The target is phosphoinositide phospholipase C from Panagrolaimus.

Target sequence: MVALNYQTPDLPMRLNQGKFLANGGCGYILKPAYLMDPNFCYKDPETLNGKNFPINLKVEIIAGRHLYRADQSKGICSPSIKVEIIGLPFDDKSFRSTSINSNGLNPLWQETFEFEILCPEMALLRFHVEDGDYVGAKMDPFIGQAIFPIDCLRGGYRSVPLLNQSAEPQELAALLVHLEFQ

Starting minibinder: GFIEISSDEDELEIRIEVKNEEIYKKLVELFYELKEKLDNHYVIIYKARLKDDDGKDIYEVTVEIYPKN

This is the structural model for those sequences.
């Protein structure tokens, strides 16, 4: 599984370049048929005109390992996972898992999130790990993230290595997830 | 649990959270029947299964409806 090495690209860059967005990742050079329509408006699903190929994606957040606050001297985090589809505006959707109280070492969620995605070839899946103790507070809740183009993902159980705020790999931090495409 | 309904000019969103699995399954079935009947619309169904503080399941279903041309 390939993760993006930088922040989520903005929508115009994805539309202009197809899917060549990730370092060493899955790339496309073909554009979807609906992008070729002169009447296409990326904010308006009516302009897809049936030229899209929707998918269903089921994501199970099973567990994490070695999740630490950015400032580890501040103690043990209470992690939650924001699972996001980032795509055309009508495909934007996020869920947030429950927070696991004071357990960064081996939190267990076993929570599932199912998405229908109208334009998966223009979409990214983001795992955004935050400290539930800090969400809505003045402290920075960031623990880690990983971002993948939907078309680069395969079904099954996956280890999701996490990146830090500078988009650098964290040595031990990862999620265990299960992905199912339909 | 809750029911949230929001709309603007061309879009409708319905979000329902329940703890009863049988009610949840009936709601999901109803929304898929709606999806089949509204063939001039995109009917997008999102589902989640979360855990409450006692480790029991909470079910969510969200339906977003957009017109087609």
């Amino acid at each position: 599984m390939v993760a993006l090495n930088y922040q989520t690209p903005d929508l115009p860059m994805r539309l202009n370049q197809g899917k060549f967005l990730a370092n060493g990742g899955c790339g496309y050079i073909l554009k979807p048929a609906y992008l070729m329509d002169p009447n296409f408006c990326y904010k308006d699903p009516e302009t897809l005109n049936g030229k899209n190929f929707p998918i269903n994606l089921k994501v199970e957040i099973i567990a994490g390992r070695h999740l630490y606050r950015a400032d580890q001297s501040k103690g043990i985090c209470s992690p939650s996972i924001k699972v996001e589809i980032i795509g055309l505006p009508f495909d934007d959707k996020s869920f947030r898992s429950t927070s696991i109280n004071s357990n960064g070492l081996n939190p267990l969620w076993q929570e599932t999130f199912e998405f229908e995605i109208l334009c998966p070839e223009m979409a990214l899946l983001r795992f955004h790990v935050e400290d539930g103790d800090y969400v809505g507070a003045k402290m920075d809740p960031f623990i880690g993230q990983a971002i993948f183009p939907i078309d680069c993902l395969r079904g099954g159980y996956r280890s999701v290595p996490l990146l830090n705020q500078s988009a650098e790999p964290q040595e031990l931090a990862a999620l265990l997830v299960h992905l199912e495409f339909q | 649990g809750f029911i949230e309904i929001s709309s603007d000019e061309d879009e409708l969103e319905i979000r329902i959270e329940v703890k009863n699995e049988e009610i949840y399954k009936k709601l999901v079935e109803l929304f898929y029947e709606l999806k089949e009947k509204l063939d001039n619309h995109y009917v997008i169904i999102y589902k989640a299964r979360l855990k409450d503080d006692d480790g029991k399941d909470i079910y969510e279903v969200t339906v977003e409806i957009y017109p087609k041309n």

All structures and outcomes here are computed predictions, and none has been checked by experiment.

## Variant 1: E17Q

E17, on binder strand 2, makes no lasting contact with the target. With E17Q built in, the target is predicted to find the binder a looser partner. Q17 makes no contact either. Binder R49 gains a backbone hydrogen bond to target T112 and binder I44 leaves target E116, but neither shift is clearly traceable to the mutation.

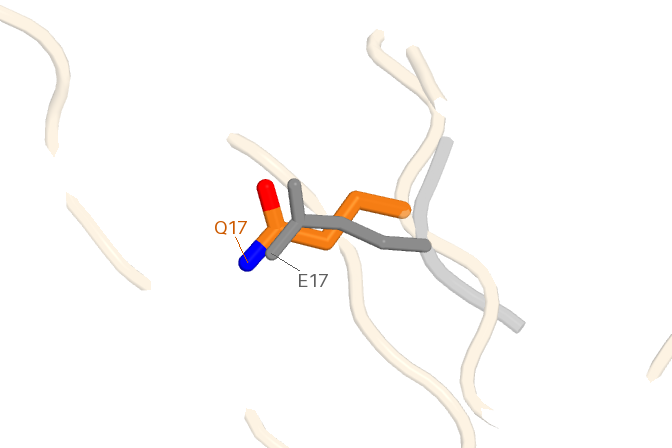
E17Q, with the old side chain gray and the new one orange; target residues, blue in the close-ups, are too distant to appear here. Only one of the repeated predictions is pictured each time, with dashes for its possible hydrogen bonds; a bond that most other predictions lack is treated as absent in the text.

## Variant 2: E64D

E64, on binder strand 4, also lacks a steady partner on the target. The E64D variant is predicted to perform on par with the starting sequence, which remains the working design. The shorter acid keeps the charge and still engages nothing.

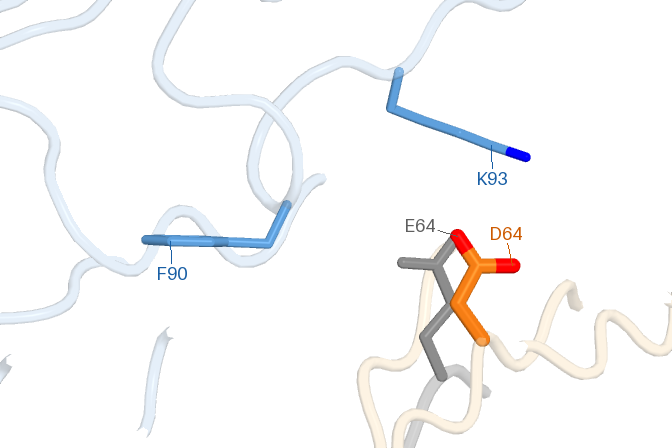
E64D with target F90 and K93.

## Variant 3: E13Q/Y46F/L50K

Binder E13, on strand 2, grazes target K93. On strand 3, Y46 lies against target K93, F95 and F115, and L50 against target E111 and F113. Relative to the working design, E13Q/Y46F/L50K makes a far poorer predicted binder. No reliable pose emerges. Losing the tyrosine hydroxyl or placing a charge beside F113 could be responsible, but the effects cannot be separated.

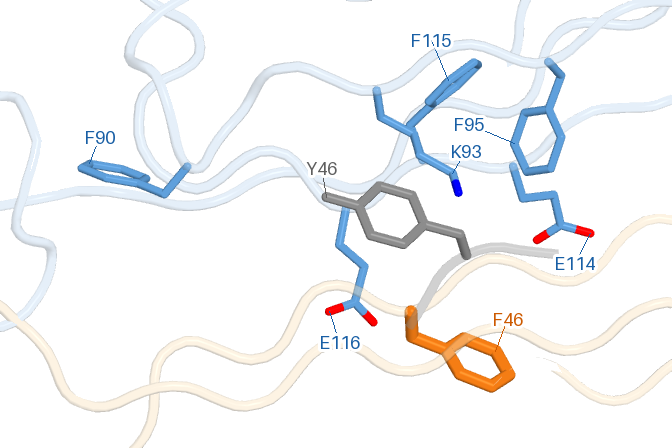
Y46F laid onto the earlier pose, with target K93, F95 and F115.

## Variant 4: Y66D

Y66, on binder strand 4, only brushes target F90. With Y66D, the target is expected to hold the binder more loosely. D66 has no steady contact and binder I44 leaves target E116, although binder Y42, E64 and K68 pick up target D44, K93 and E46, respectively. An acid probably suits the neighbourhood of F90 less well than a ring does.

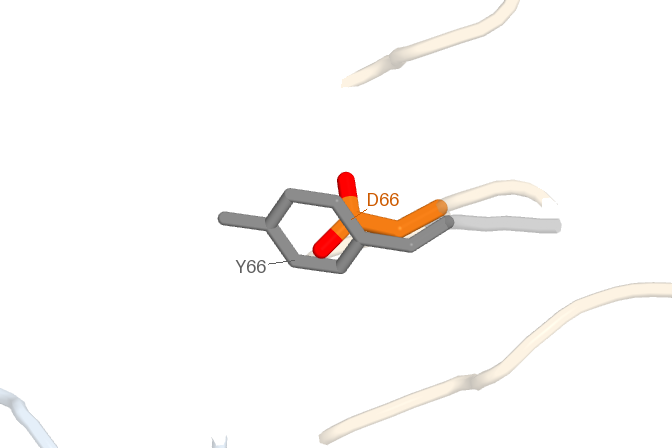
Y66D, with the old binder laid onto the new pose and no target residue near enough to draw.

## Variant 5: D10Y

D10 sits in a binder loop without engaging the target. The D10Y variant is predicted to outperform the working design and is carried forward. Y10 rests against target K43, where the ring probably covers the lysine's aliphatic stem and extends the interface.

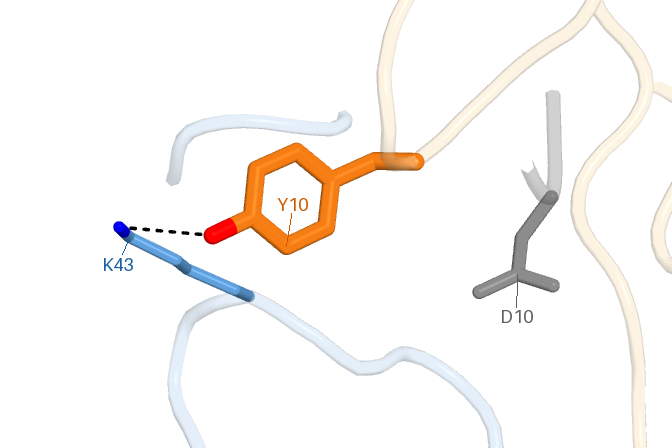
D10Y with target K43, the old binder laid onto the new pose.

## Variant 6: K47G/T62A

K47, on binder strand 3, holds target E114 through backbone pairing, packing and a salt bridge, while T62, on strand 4, leans on target K93. K47G/T62A makes a much poorer binder in the prediction, and the complex cannot be placed with confidence. Both mutations remove contacting atoms, and glycine may also loosen the paired strand.

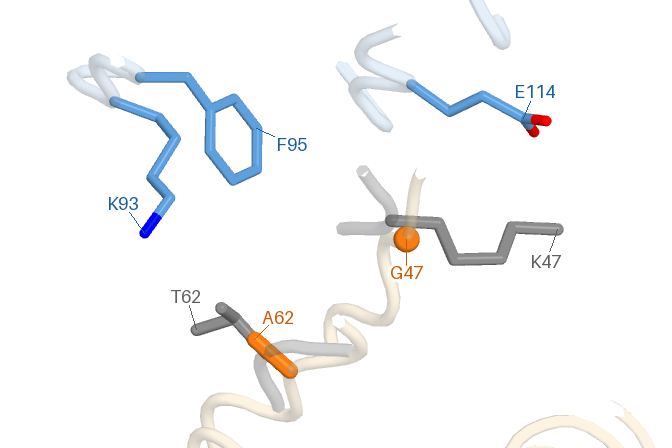
K47G/T62A laid onto the earlier pose, with target K93, F95 and E114.

## Variant 7: K51Y

K51, on binder strand 3, lies against target E111 and makes a backbone hydrogen bond to it. Introducing K51Y is predicted to give the target a looser partner. Y51 keeps both interactions, so the contacts do not explain the loss.

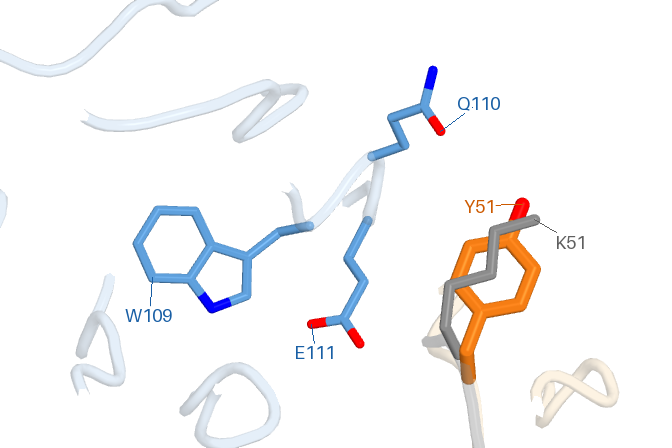
K51Y with target W109, Q110 and E111.

## Variant 8: A48G

The methyl of A48, on binder strand 3, nestles against target F95 and F113. The A48G variant is computed to perform worse than the working design. Glycine only skims those rings and target T112. Binder K51 also stops packing against target E111, while binder N69 gains a hydrogen bond to target D44. The methyl likely both fills space and steadies the strand.

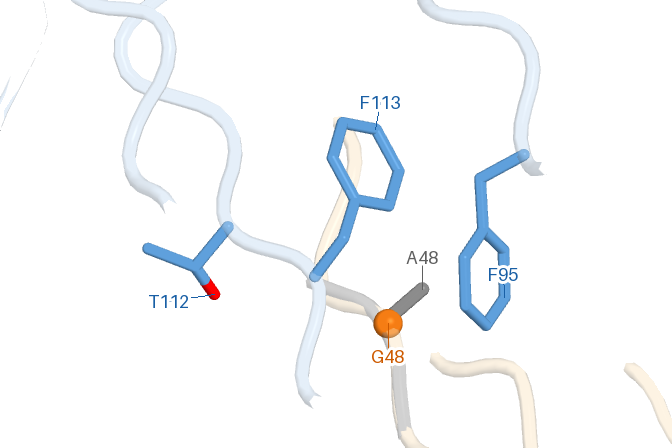
A48G with target F95, T112 and F113.

## Variant 9: K35H/Y46W/T62Y

K35, on binder helix 1, forms a salt bridge with target E116. Binder Y46 covers target K93, F95 and F115, and binder T62 also meets K93. K35H/Y46W/T62Y makes a far poorer predicted binder, with no trustworthy pose. Two enlarged side chains may crowd one patch, and histidine would probably weaken the salt bridge.

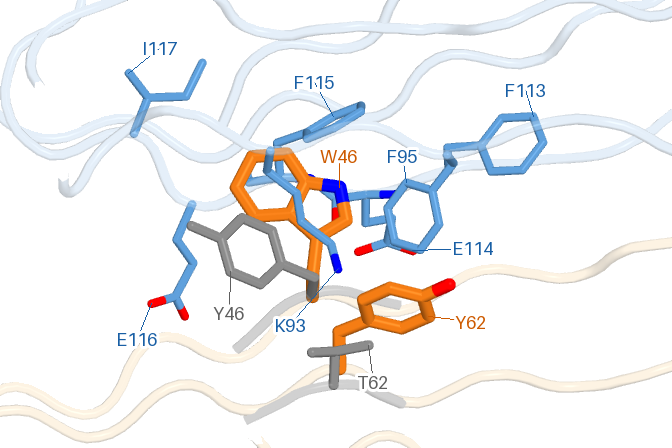
Y46W and T62Y laid onto the earlier pose, with target K93, F95, F115 and their neighbours.

## Variant 10: Y46D

Here binder Y46, the ring against target K93, F95 and F115, changes alone. With Y46D, the target is predicted to find the binder a far looser partner. The binding geometry becomes uncertain, plausibly because a small, charged side chain cannot cover two phenylalanines and is costly to bury.

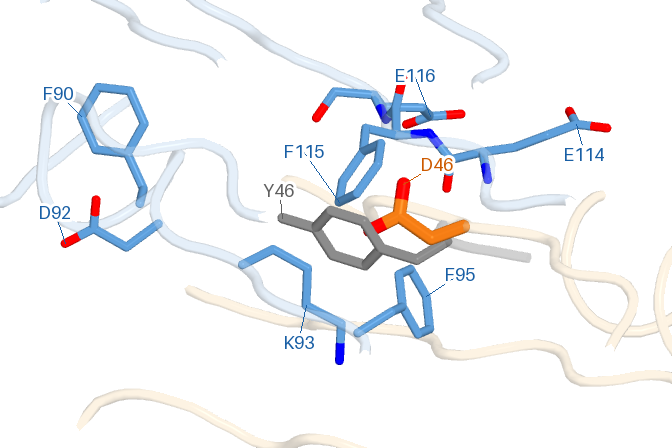
Y46D laid onto the earlier pose, with target K93, F95 and F115.

## Variant 11: R49Y

R49, on binder strand 3, pairs with target T112 backbone to backbone. The R49Y variant is modelled as on par with the working design and is not kept. The hydrogen bond survives, presumably because it needs no particular side chain, though binder L50 and K51 lose their packing against target F113 and E111.

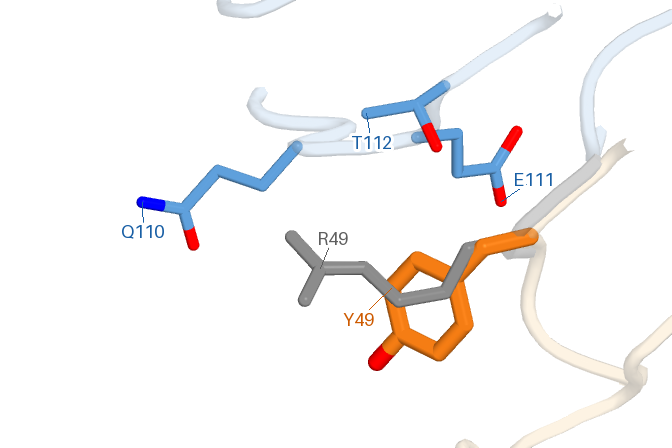
R49Y with target Q110, E111 and T112.

## Variant 12: Y42R/I45N

On binder strand 3, Y42 lies over target P45 and E46 and hydrogen-bonds to the P45 backbone, while I45 makes a backbone hydrogen bond to target E116. Y42R/I45N is expected to make a much poorer binder. No dependable pose results. The lost ring or asparagine's low strand propensity could each contribute.

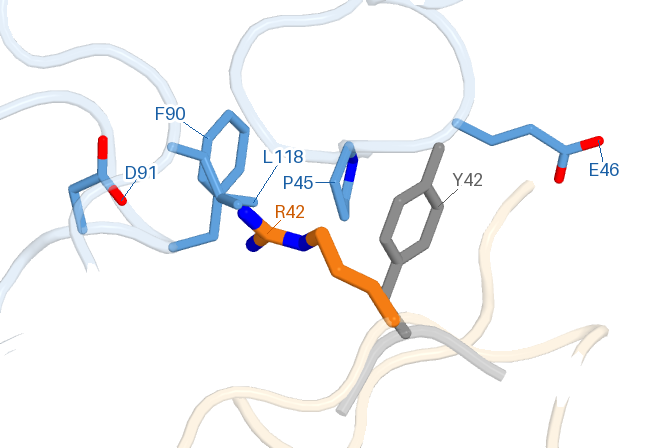
Y42R laid onto the earlier pose, with target P45, E46, F90, D91 and L118.

## Variant 13: I44K

I44, on binder strand 3, sits against target E116 and L118. With I44K, the target gains a tighter predicted partner, and the mutation joins the working design. K44 keeps that packing, hydrogen-bonds to the backbones of target F90 and E116, and forms a salt bridge with target D91. Binder N69 also bonds to target D44. The lysine stem apparently stands in for isoleucine while its amine reaches polar partners.

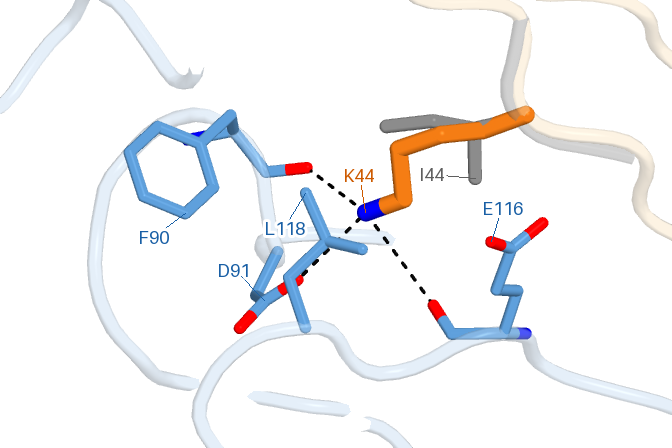
I44K with target F90, D91, E116 and L118.

## Variant 14: Y10H/Y66N

Binder Y10 rests on target K43, and binder Y66 now lies against target P45 and F90, hydrogen-bonding to the F90 backbone. The Y10H/Y66N variant is predicted to perform worse than the working design. Neither replacement holds a contact, and binder K44 leaves target L118. New interactions from binder Y42 and R49 seem not to offset the lost tyrosines.

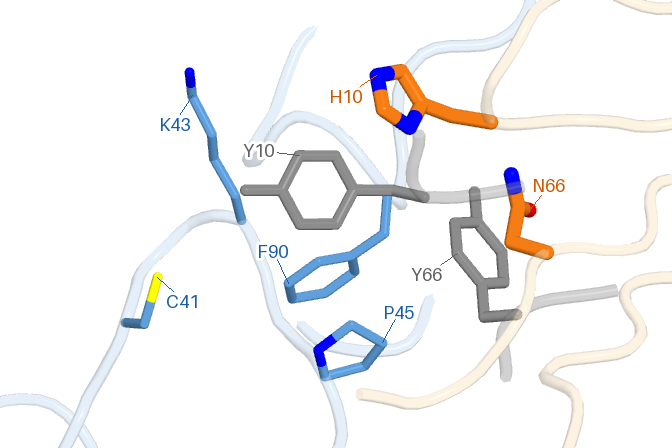
Y10H/Y66N with target C41, K43, P45 and F90.

## Variant 15: K35R/L50M/T62I

Binder K35 pairs with target E116, binder L50 touches target S97, E111 and F113, and binder T62 meets target K93. K35R/L50M/T62I makes a better predicted binder, and all three are kept. R35 preserves the salt bridge, M50 retains E111 and F113, and I62 adds target F95. Binder E64 gains a salt bridge to K93. Extra nonpolar cover over F95 is a plausible cause, though no mutation is tested alone.

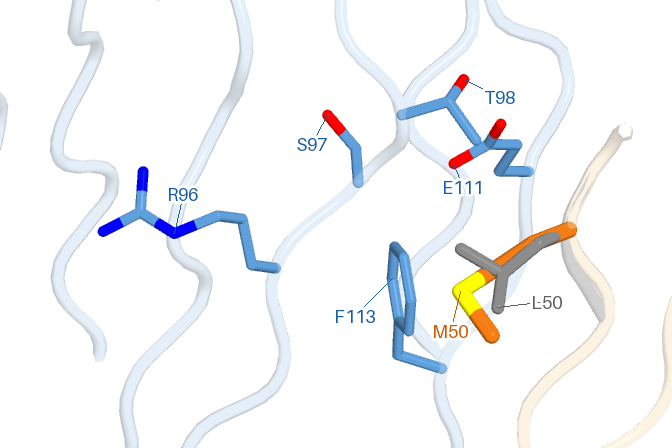
L50M with target S97, E111 and F113.

## Variant 16: N69K

N69, at the binder's C terminus, just reaches target E46. With N69K, the target is expected to find an essentially unchanged partner, so N69 stays. K69 lies against E46 and makes a backbone hydrogen bond to it, but binder Y42 loses target L118. The changes may cancel.

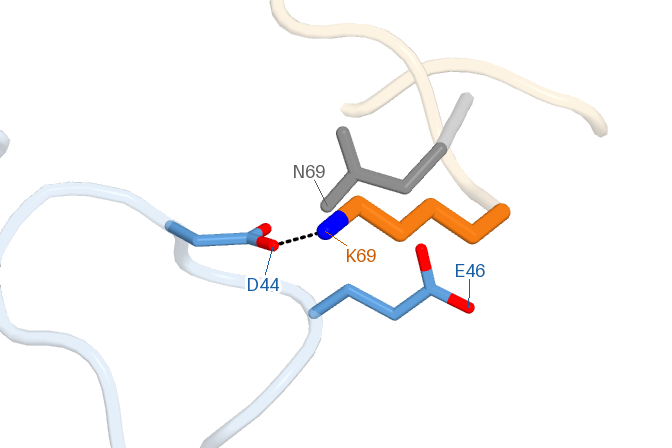
N69K with target D44 and E46.

## Variant 17: E11R/E64D

E11, on binder strand 2, has no steady target contact, while binder E64 now pairs with target K93. The E11R/E64D variant is predicted to perform better and becomes the working design. D64 keeps the salt bridge, and binder K51 gains a backbone hydrogen bond to target T98. R11 sits near the like charge of K93, so the contacts offer no clear explanation. E64D was neutral earlier, but in a different background, which leaves the credit unsettled.

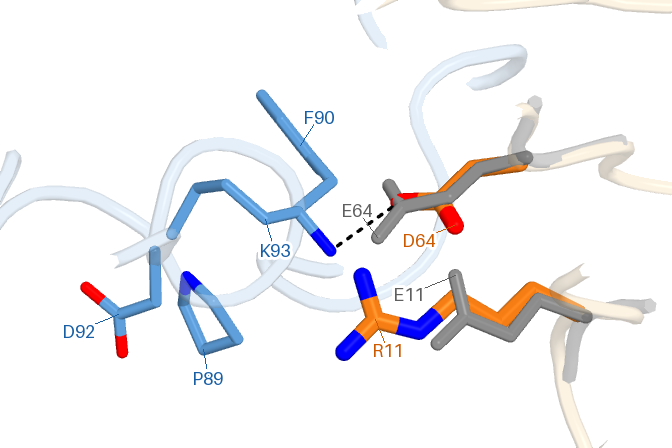
E11R/E64D with target P89, F90, D92 and K93.

## The resulting design

The best design carries D10Y/E11R/K35R/I44K/L50M/T62I/E64D. It is predicted to bind far better than the start, with a confidently modelled interface.

Final sequence: GFIEISSDEYRLEIRIEVKNEEIYKKLVELFYELREKLDNHYVKIYKARMKDDDGKDIYEVIVDIYPKN

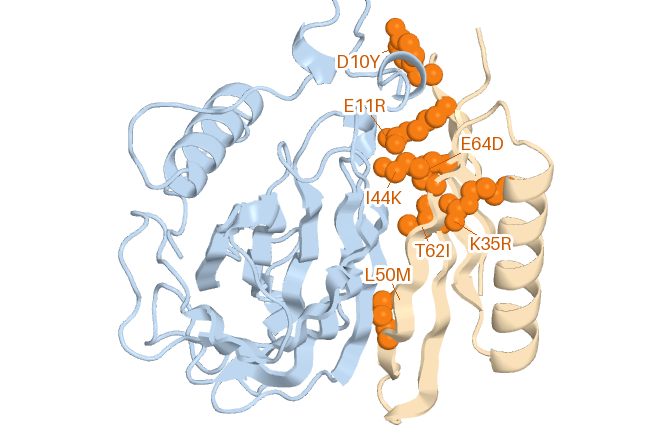
The final complex, with the target pale blue, the binder pale orange and side chains that differ from the start as orange spheres.

## What this target wants

The predictions favor a binder whose strand 3 pairs along target E111 to E116 and covers the aromatic patch of target F95, F113 and F115. On the binder, that means tyrosine at 46, alanine's methyl at 48, and nonpolar side chains such as methionine at 50 and isoleucine at 62. Position 49 works mainly through its backbone and tolerates tyrosine.

Around this core, they favor complementary charges: binder K44 reaching target D91, K47 target E114, a base at 35 target E116, and acids at 13 and 64 target K93. Binder tyrosines at 10, 42 and 66 extend the interface over target K43, P45 and F90.

The predictions argue against aspartate at binder position 46 or 66, glycine at 48 and tyrosine at 51. Glycine at 47, lysine at 50, larger rings at 46 and 62, and Y42R/I45N also look risky, though each was seen only in combination.